The target is a HicB-like antitoxin of toxin-antitoxin system domain-containing protein, from Bacteria.

Target sequence: MNYLVIIEKVGKDYSAYLPDVPGCLAKGRTKEETLKNIKLSFNVHVQVLEEDGIQLPKPKTEAKYISV
Starting binder, a 94-residue minibinder: MEELKKKYHKKMMGLIPEIIAEVRKENPELSEPMIKRISQQLELLVTLFVKNPTQRKLDLYSGIIKFLGKMFNVEEETDKLVDAMKEFLKKANN

Predicted complex (target, then binder):
């Protein structure tokens, strides 16, 4: 199962979130660290939902680049 | 029990705007989508905690909230939310 990750440069750092999983977010000093941290955040988020028997939302967001 | 939940739900939800204000101050280049995601995460944790407060949830949720506080340099503000959760759990178990 694959979720889209949005990575944004914020000053010298990076932030990330999953558009399809509200509350799943991370920050890091590099893109690589940020991706590692969003995976950890996702695993913790799964635990939060499981405690109350809530299912993960299905991935549905897609991103495209357009030429302008 | 319902009055206690209502009181602490209001108290905890009221802390979220204060945390967000400090996040903005400490992280001026942070995007509005990221601000919204931080708020959404805190709101979810408050809602689920008030619904069924347990020590297991307190341990898990406080870890998440404290990590957020470190991540965005707002530990003082996020600690107030953790303290409110601890207070609520203590009273709910009484």
């Amino acid at each position: 199962m694959n979720y889209l990750v949005i990575i944004e440069k914020v000053g010298k750092d990076y932030s990330a979130y999953l558009p399809d999983v509200p509350g799943c977010l991370a920050k890091g000093r590099t893109k690589e660290e940020t991706l590692k941290n969003i995976k950890l955040s996702f695993n913790v988020h799964v635990q939060v939902l499981e405690e109350d028997g809530i299912q993960l939302p299905k991935p549905k967001t897609e991103a495209k680049y357009i030429s302008v | 029990m319902e009055e206690l939940k209502k009181k602490y739900h209001k108290k905890m939800m009221g802390l979220i705007p204060e945390i967000i204000a400090e996040v903005r101050k400490e992280n001026p280049e942070l995007s509005e989508p990221m601000i919204k995601r931080i708020s959404q995460q805190l709101e979810l944790l408050v809602t689920l905690f008030v619904k069924n407060p347990t020590q297991r949830k307190l341990d898990l949720y406080s870890g998440i909230i404290k990590f957020l506080g470190k991540m965005f340099n707002v530990e003082e503000e996020t600690d107030k939310l953790v303290d409110a959760m601890k207070e609520f759990l203590k009273k709910a178990n009484n």

Everything below, the structures as well as the verdicts on binding, was computed by a structure prediction model; nobody has measured any of it in an assay.

The first step was the mutation L30V, in the binder loop just ahead of helix 2, and it left predicted affinity about where it was. The starting design therefore remained the incumbent. Leu30 had been resting against the target's Val10, a strand residue. Valine is also greasy but smaller, and it kept only a light touch on Val10. Meanwhile the binder's Met34 picked up contact with the target's Ala16. The likely reading is that this edge of the interface doesn't depend much on the exact size of the hydrophobic side chain at 30.

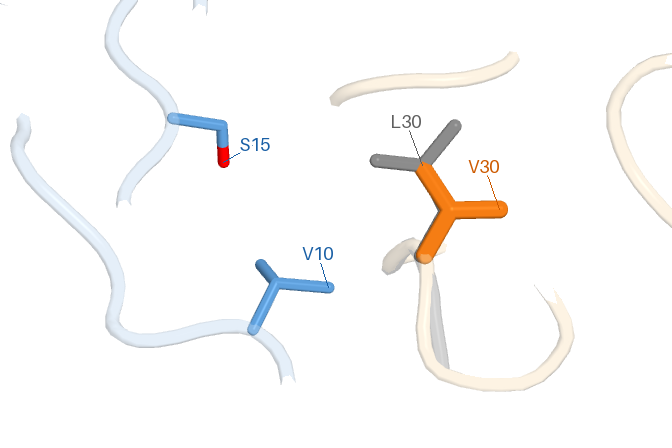
Close-up of L30V, with the old side chain in gray, the new one in orange and the target's Val10 and Ser15 in blue. In every panel, a dashed line is a polar contact in that particular model; the discussion ignores those that don't recur across predictions.

Next came L60F, in the middle of binder helix 3, and this mutation is predicted to stabilize the complex. It became the new incumbent, so every later step starts from a binder with Phe60. The old Leu60 sat against Gln47 and Val48 on the target's helix. Phenylalanine kept both and added Val44. A larger, aromatic side chain covering more of a mostly nonpolar patch is a reasonable explanation. Some contacts shifted elsewhere too: the binder's Gln40 gained contact with the target's Pro22 and a hydrogen bond to the backbone of Gly23, while Gln41 lost its own bond to that backbone.

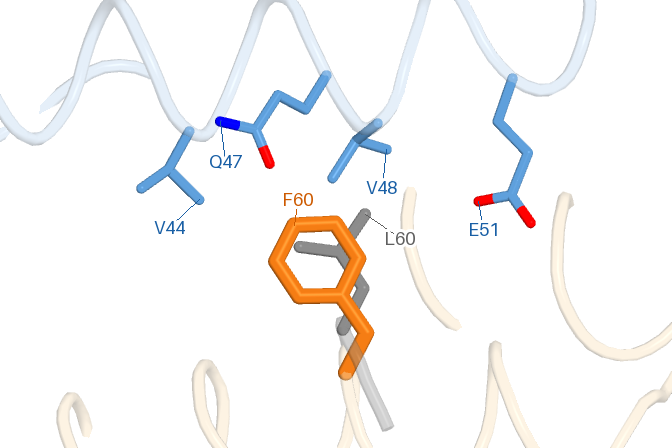
Close-up of L60F, showing the target's Val44, Gln47, Val48 and Glu51.

The step after that returned to the loop before helix 2 with E29K. Predicted affinity was essentially unchanged, and the incumbent stayed. In the incumbent, the Glu29 side chain made a hydrogen bond to the backbone of the target's Gly11. Lysine reversed the charge and lost that bond, leaving only faint contact with Val10 and Gly11, and the neighboring Leu30 let go of Val10. Since all that cost nothing noticeable, the hydrogen bond probably contributes little to the predicted binding.

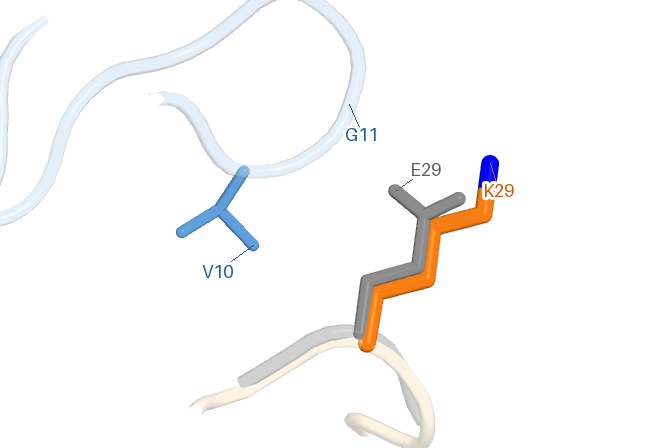
Close-up of E29K, with the target's Val10 and Gly11 drawn.

With K57Q, on binder helix 3, predicted affinity fell sharply, so the mutation was dropped. Lys57 had been lying against the target's Glu51 and forming a salt bridge with its Asp52. Glutamine is polar but uncharged, so it can't form a salt bridge with either acid. The model wasn't sure where to put the new side chain, which means there are no new contacts to compare. Still, losing a positive charge beside two negative ones probably accounts for at least part of the drop.

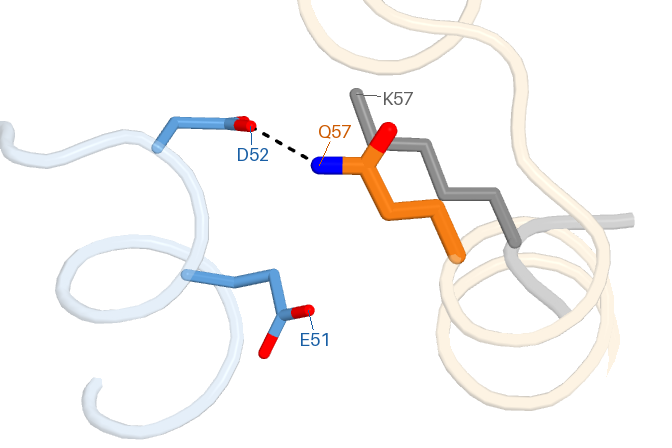
Close-up of K57Q, with the target's Glu51 and Asp52 drawn.

Q41E, on binder helix 2, made no real difference to predicted affinity, and the incumbent was kept. Gln41 had been touching the target's Gly23 and Leu25. Glutamate held on to Gly23, gave up Leu25 and formed a hydrogen bond with the target's His45, while the binder's Arg37 also moved into contact with Gly23. The two side chains are nearly the same size, and the contacts gained and lost may simply have balanced out.

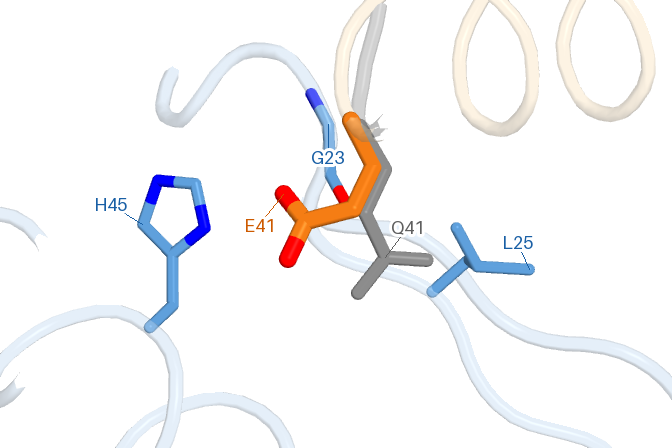
Close-up of Q41E, showing the target's Gly23, Leu25 and His45.

I38L, also on helix 2, is predicted to destabilize the complex, by a plain margin rather than a huge one. It wasn't carried forward. Ile38 had been pressed against the target's Leu25, and leucine kept only a slight contact there. Two other contacts disappeared as well: the binder's Leu30 with the target's Val10, and the hydrogen bond from the binder's Met71 backbone to the target's Lys27. Isoleucine and leucine have the same number of atoms and are similarly greasy, so the difference presumably comes from where the side chain branches.

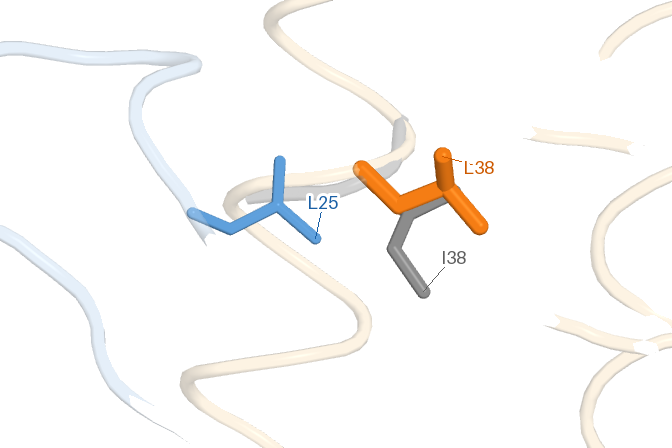
Close-up of I38L, with the target's Leu25 drawn.

Position 29 came up again with E29D, and predicted affinity once more held steady. The incumbent kept Glu29. Aspartate has the same negative charge on a shorter side chain, and it lost the hydrogen bond to the target's Gly11 backbone, leaving weak contact with Val10 and Gly11. Taken with E29K, this suggests that neither the charge nor the hydrogen bond at this loop position matters much to the prediction.

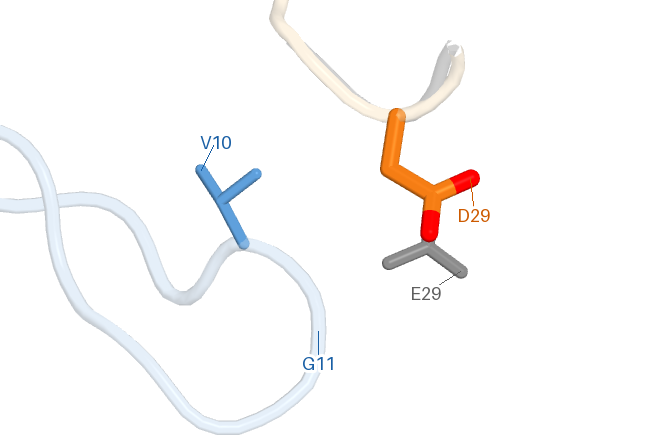
Close-up of E29D, with the target's Val10 and Gly11 drawn.

For R56L, near the start of binder helix 3, predicted affinity was lower than the incumbent's, so arginine stayed. Arg56 had formed a salt bridge with the target's Glu51. Leucine can't do that, and it settled into no lasting contact with the target at all. The binder's Lys57 also lost its contact with Glu51. Swapping a charged side chain for a greasy one next to an acidic residue is the probable cause.

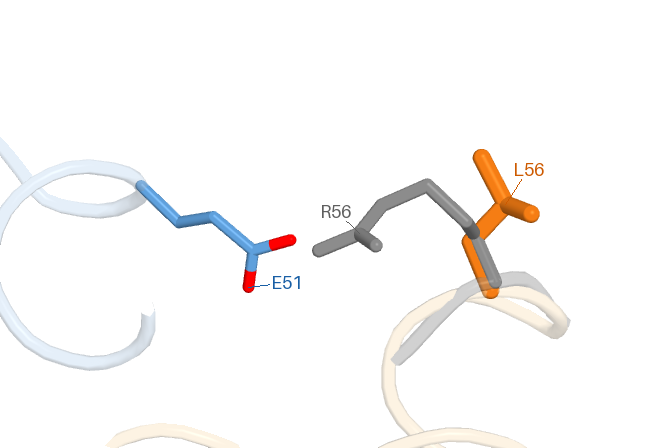
Close-up of R56L, with the target's Glu51 drawn.

The same position was then tested with R56K, and predicted affinity came out level with the incumbent's, which stayed as it was. Lysine only grazed the target's Glu51, and the salt bridge was no longer there. Yet unlike leucine, it kept the positive charge. Side by side, the two mutations suggest that a positive charge near Glu51 counts for more here than a well-formed salt bridge.

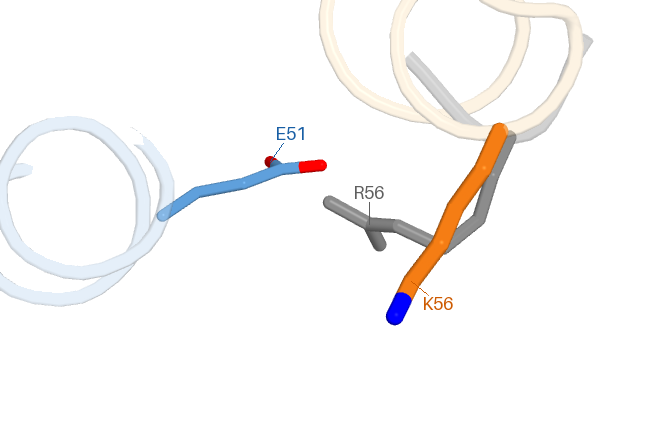
Close-up of R56K, with the target's Glu51 drawn.

I64V, further along helix 3, is predicted to destabilize the complex, again by a plain margin, and Ile64 was retained. It had been in contact with the target's Val44. Valine is one carbon smaller and hardly reached it. The binder's Leu44 gained contact with the target's Val48, but that evidently didn't make up the difference. Lost greasy contact from the smaller side chain is the simplest reading.

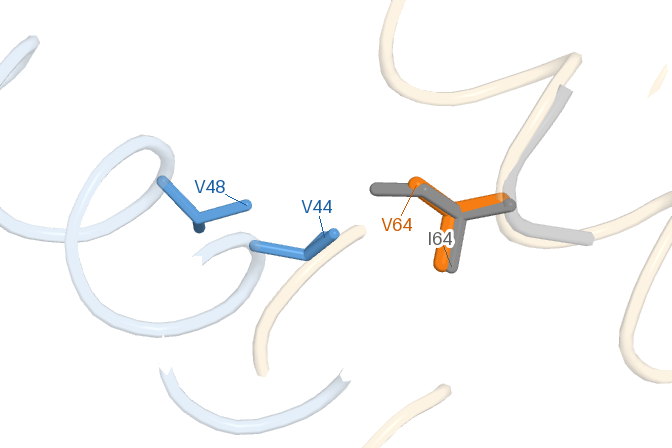
Close-up of I64V, showing the target's Val44 and Val48.

In the next step, L44Y on helix 2, predicted affinity dropped a long way, and the incumbent held. Leu44 had been sitting against the target's Leu49. Tyrosine left that residue and touched Pro22 and His45 instead. Other parts of helix 2 changed with it: Pro33 lost the target's Tyr17, Arg37 lost Leu25 and Gln40 lost Pro22, although Gln41 gained a hydrogen bond to the backbone of Gly23. A bulkier side chain with a polar hydroxyl probably doesn't fit where a compact greasy one did.

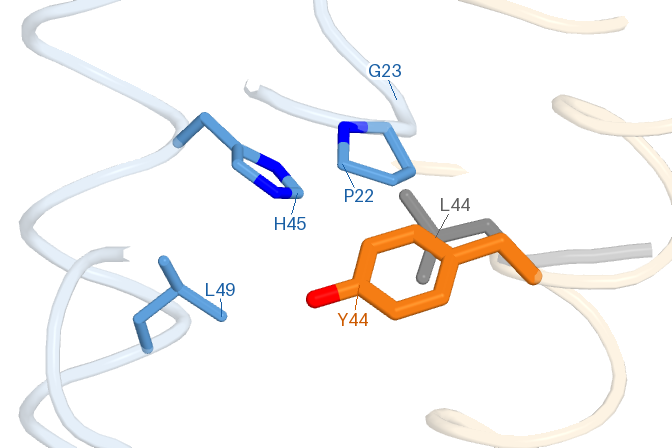
Close-up of L44Y, with the old binder laid onto the new pose and the target's Pro22, Gly23, His45 and Leu49 drawn.

L48F, one helical turn further along helix 2, also gave a large fall in predicted affinity and was set aside. Leu48 had been touching the target's Asp52 and Ile54. Phenylalanine kept Ile54, lost Asp52 and gained Val48 and Leu49, which looks like a fair trade locally. The losses were elsewhere: the binder's Pro33 came away from Tyr17, and both Met34 and Arg37 came away from Leu25. Perhaps the extra bulk could only be fitted in by disturbing the rest of the helix's contacts.

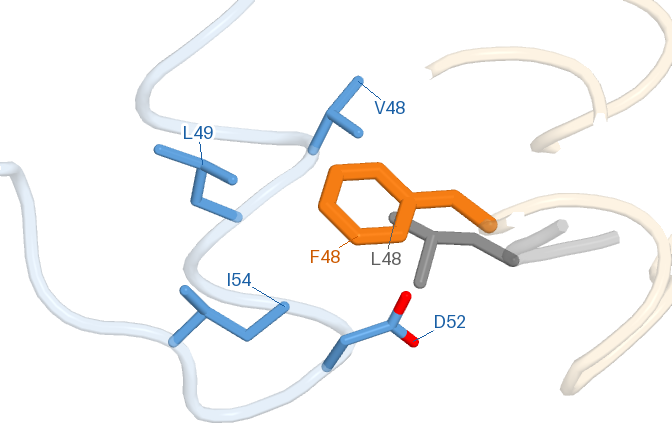
Close-up of L48F, showing the target's Val48, Leu49, Asp52 and Ile54.

I64L returned to position 64, and it is predicted to destabilize the complex strongly, so isoleucine stayed. This one is harder to explain, because Leu64 still touched the target's Val44, just as Ile64 had. Some contacts appeared, including a hydrogen bond between the binder's Asn27 and the target's Lys27. Others vanished: Pro33 with Tyr17, Met34 with Ser15, and Arg37's hydrogen bond to the backbone of Pro19. These contacts don't account for so large a drop. All that can be said is that a side chain of equal size but different shape wasn't an equal substitute.

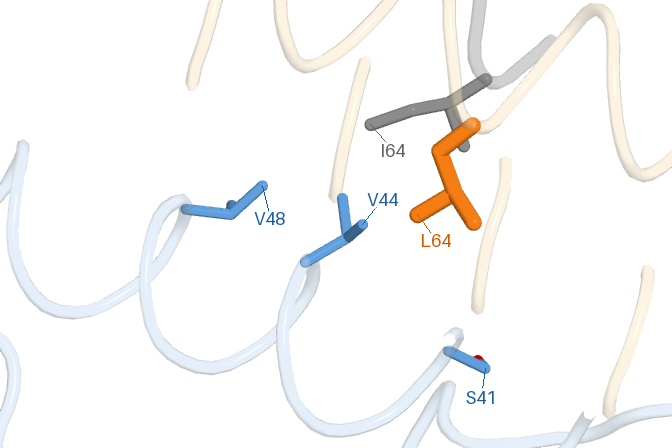
Close-up of I64L, showing the target's Ser41, Val44 and Val48.

F72D, toward the far end of helix 3, brought another large fall in predicted affinity and was not kept. Phe72 had been covering the target's Leu25 and Lys27. Aspartate formed a salt bridge with Lys27, which sounds attractive, but it lost contact with Leu25. The binder's Arg37 lost Leu25 too, and Gln40 lost its hydrogen bond to the Gly23 backbone. The new charge pair apparently couldn't make up for the loss of a large aromatic surface.

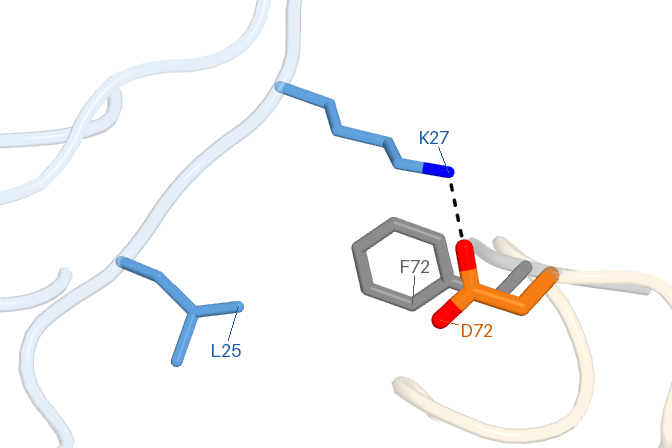
Close-up of F72D, with the target's Leu25 and Lys27 drawn.

Position 48 was tried again with L48W. Predicted affinity fell far below the incumbent's, and Leu48 remained. The model couldn't settle on a placement for the tryptophan, so there are no contacts to set against leucine's hold on the target's Asp52 and Ile54. Tryptophan is much larger than leucine, and too much bulk is a plausible reason.

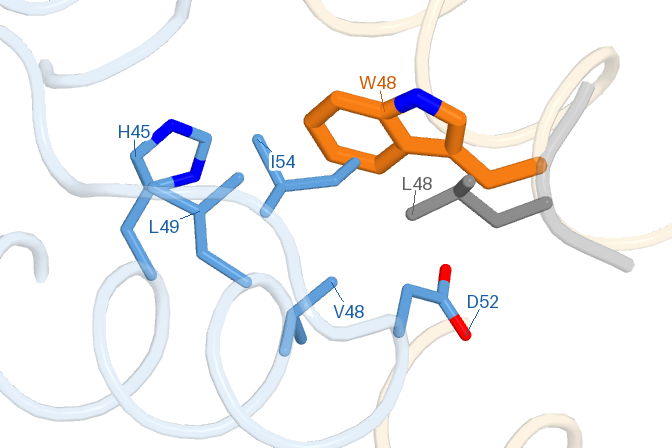
Close-up of L48W, showing the target's His45, Val48, Leu49, Asp52 and Ile54.

L48Y took the third aromatic at that position, and it too is predicted to destabilize the complex by a wide margin. Leucine stayed in the incumbent. As with tryptophan, the model gave no trustworthy position for the new side chain. With phenylalanine, tryptophan and tyrosine all doing badly, size looks like the common problem, since they differ in polarity but are all bulkier than leucine.

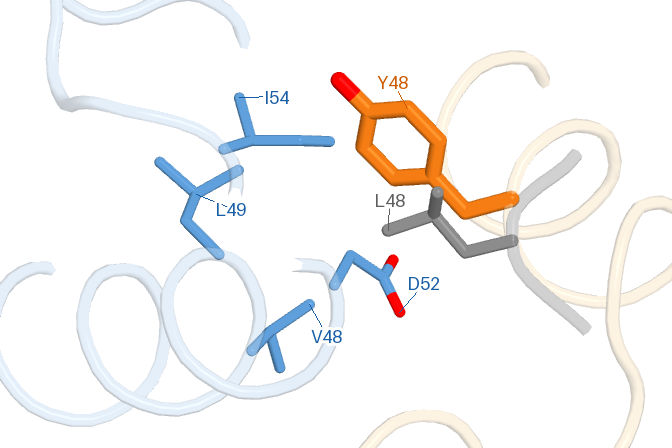
Close-up of L48Y, showing the target's Val48, Leu49, Asp52 and Ile54.

With R37A, in the first half of helix 2, predicted affinity rose, and the mutation was carried forward on top of L60F. Arg37 had touched the target's Tyr17 and Leu25 and made a hydrogen bond to the backbone of Pro19. Alanine kept only Leu25. The binder's Met34 gained Ala16, while Gln40 lost its hydrogen bond to the Gly23 backbone. On paper that is a net loss of contacts, so they don't explain the gain. One possibility is that a small nonpolar side chain simply suits the spot beside Leu25 better than a long charged one.

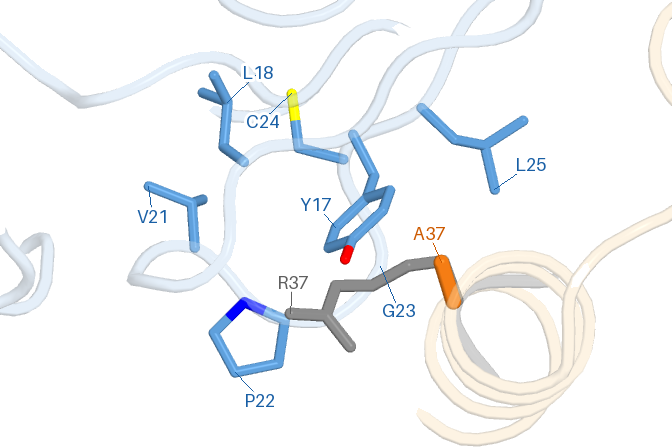
Close-up of R37A, showing the target's Tyr17, Leu18, Val21, Pro22, Gly23, Cys24 and Leu25.

That made the best design of the run the starting binder plus L60F and R37A. Its predicted affinity is far higher than the starting design's, and the model is confident about its interface.

Final binder: MEELKKKYHKKMMGLIPEIIAEVRKENPELSEPMIKAISQQLELLVTLFVKNPTQRKLDFYSGIIKFLGKMFNVEEETDKLVDAMKEFLKKANN

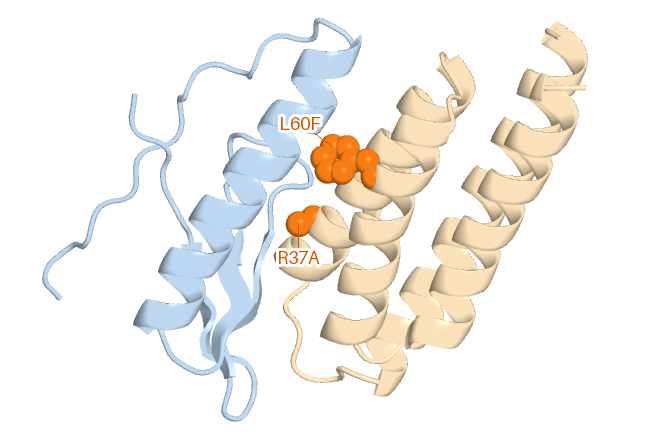
The whole final complex, with the target in pale blue, the binder in pale orange and the side chains that differ from the start as orange spheres.

So what does this target seem to want from a binder? The predictions favor a greasy surface on helices 2 and 3, with positive charge at one end. On helix 3, position 60 did better with a large aromatic over the target's Val44, Gln47 and Val48. Position 64 favors isoleucine against Val44, as both valine and leucine did worse. Position 72 favors phenylalanine over aspartate beside Leu25, even though aspartate found a charge partner.

The target's Glu51 and Asp52 call for positive charge. Lysine at 57 is worth keeping, and position 56 accepted arginine or lysine but not leucine.

On helix 2, isoleucine at 38 and leucine at 44 and 48 are the safer choices. Aromatics are best avoided at 48, where three failed in the model, and tyrosine did badly at 44. Alanine at 37 was favored, though it was tested only with Phe60 already present, and the contacts don't show why it helped.

Positions 29, 30 and 41 tolerated the few changes tried, so they look like places to adjust other properties. Pro33, Met34 and Tyr61 also touch the target but were never mutated, so their importance remains untested.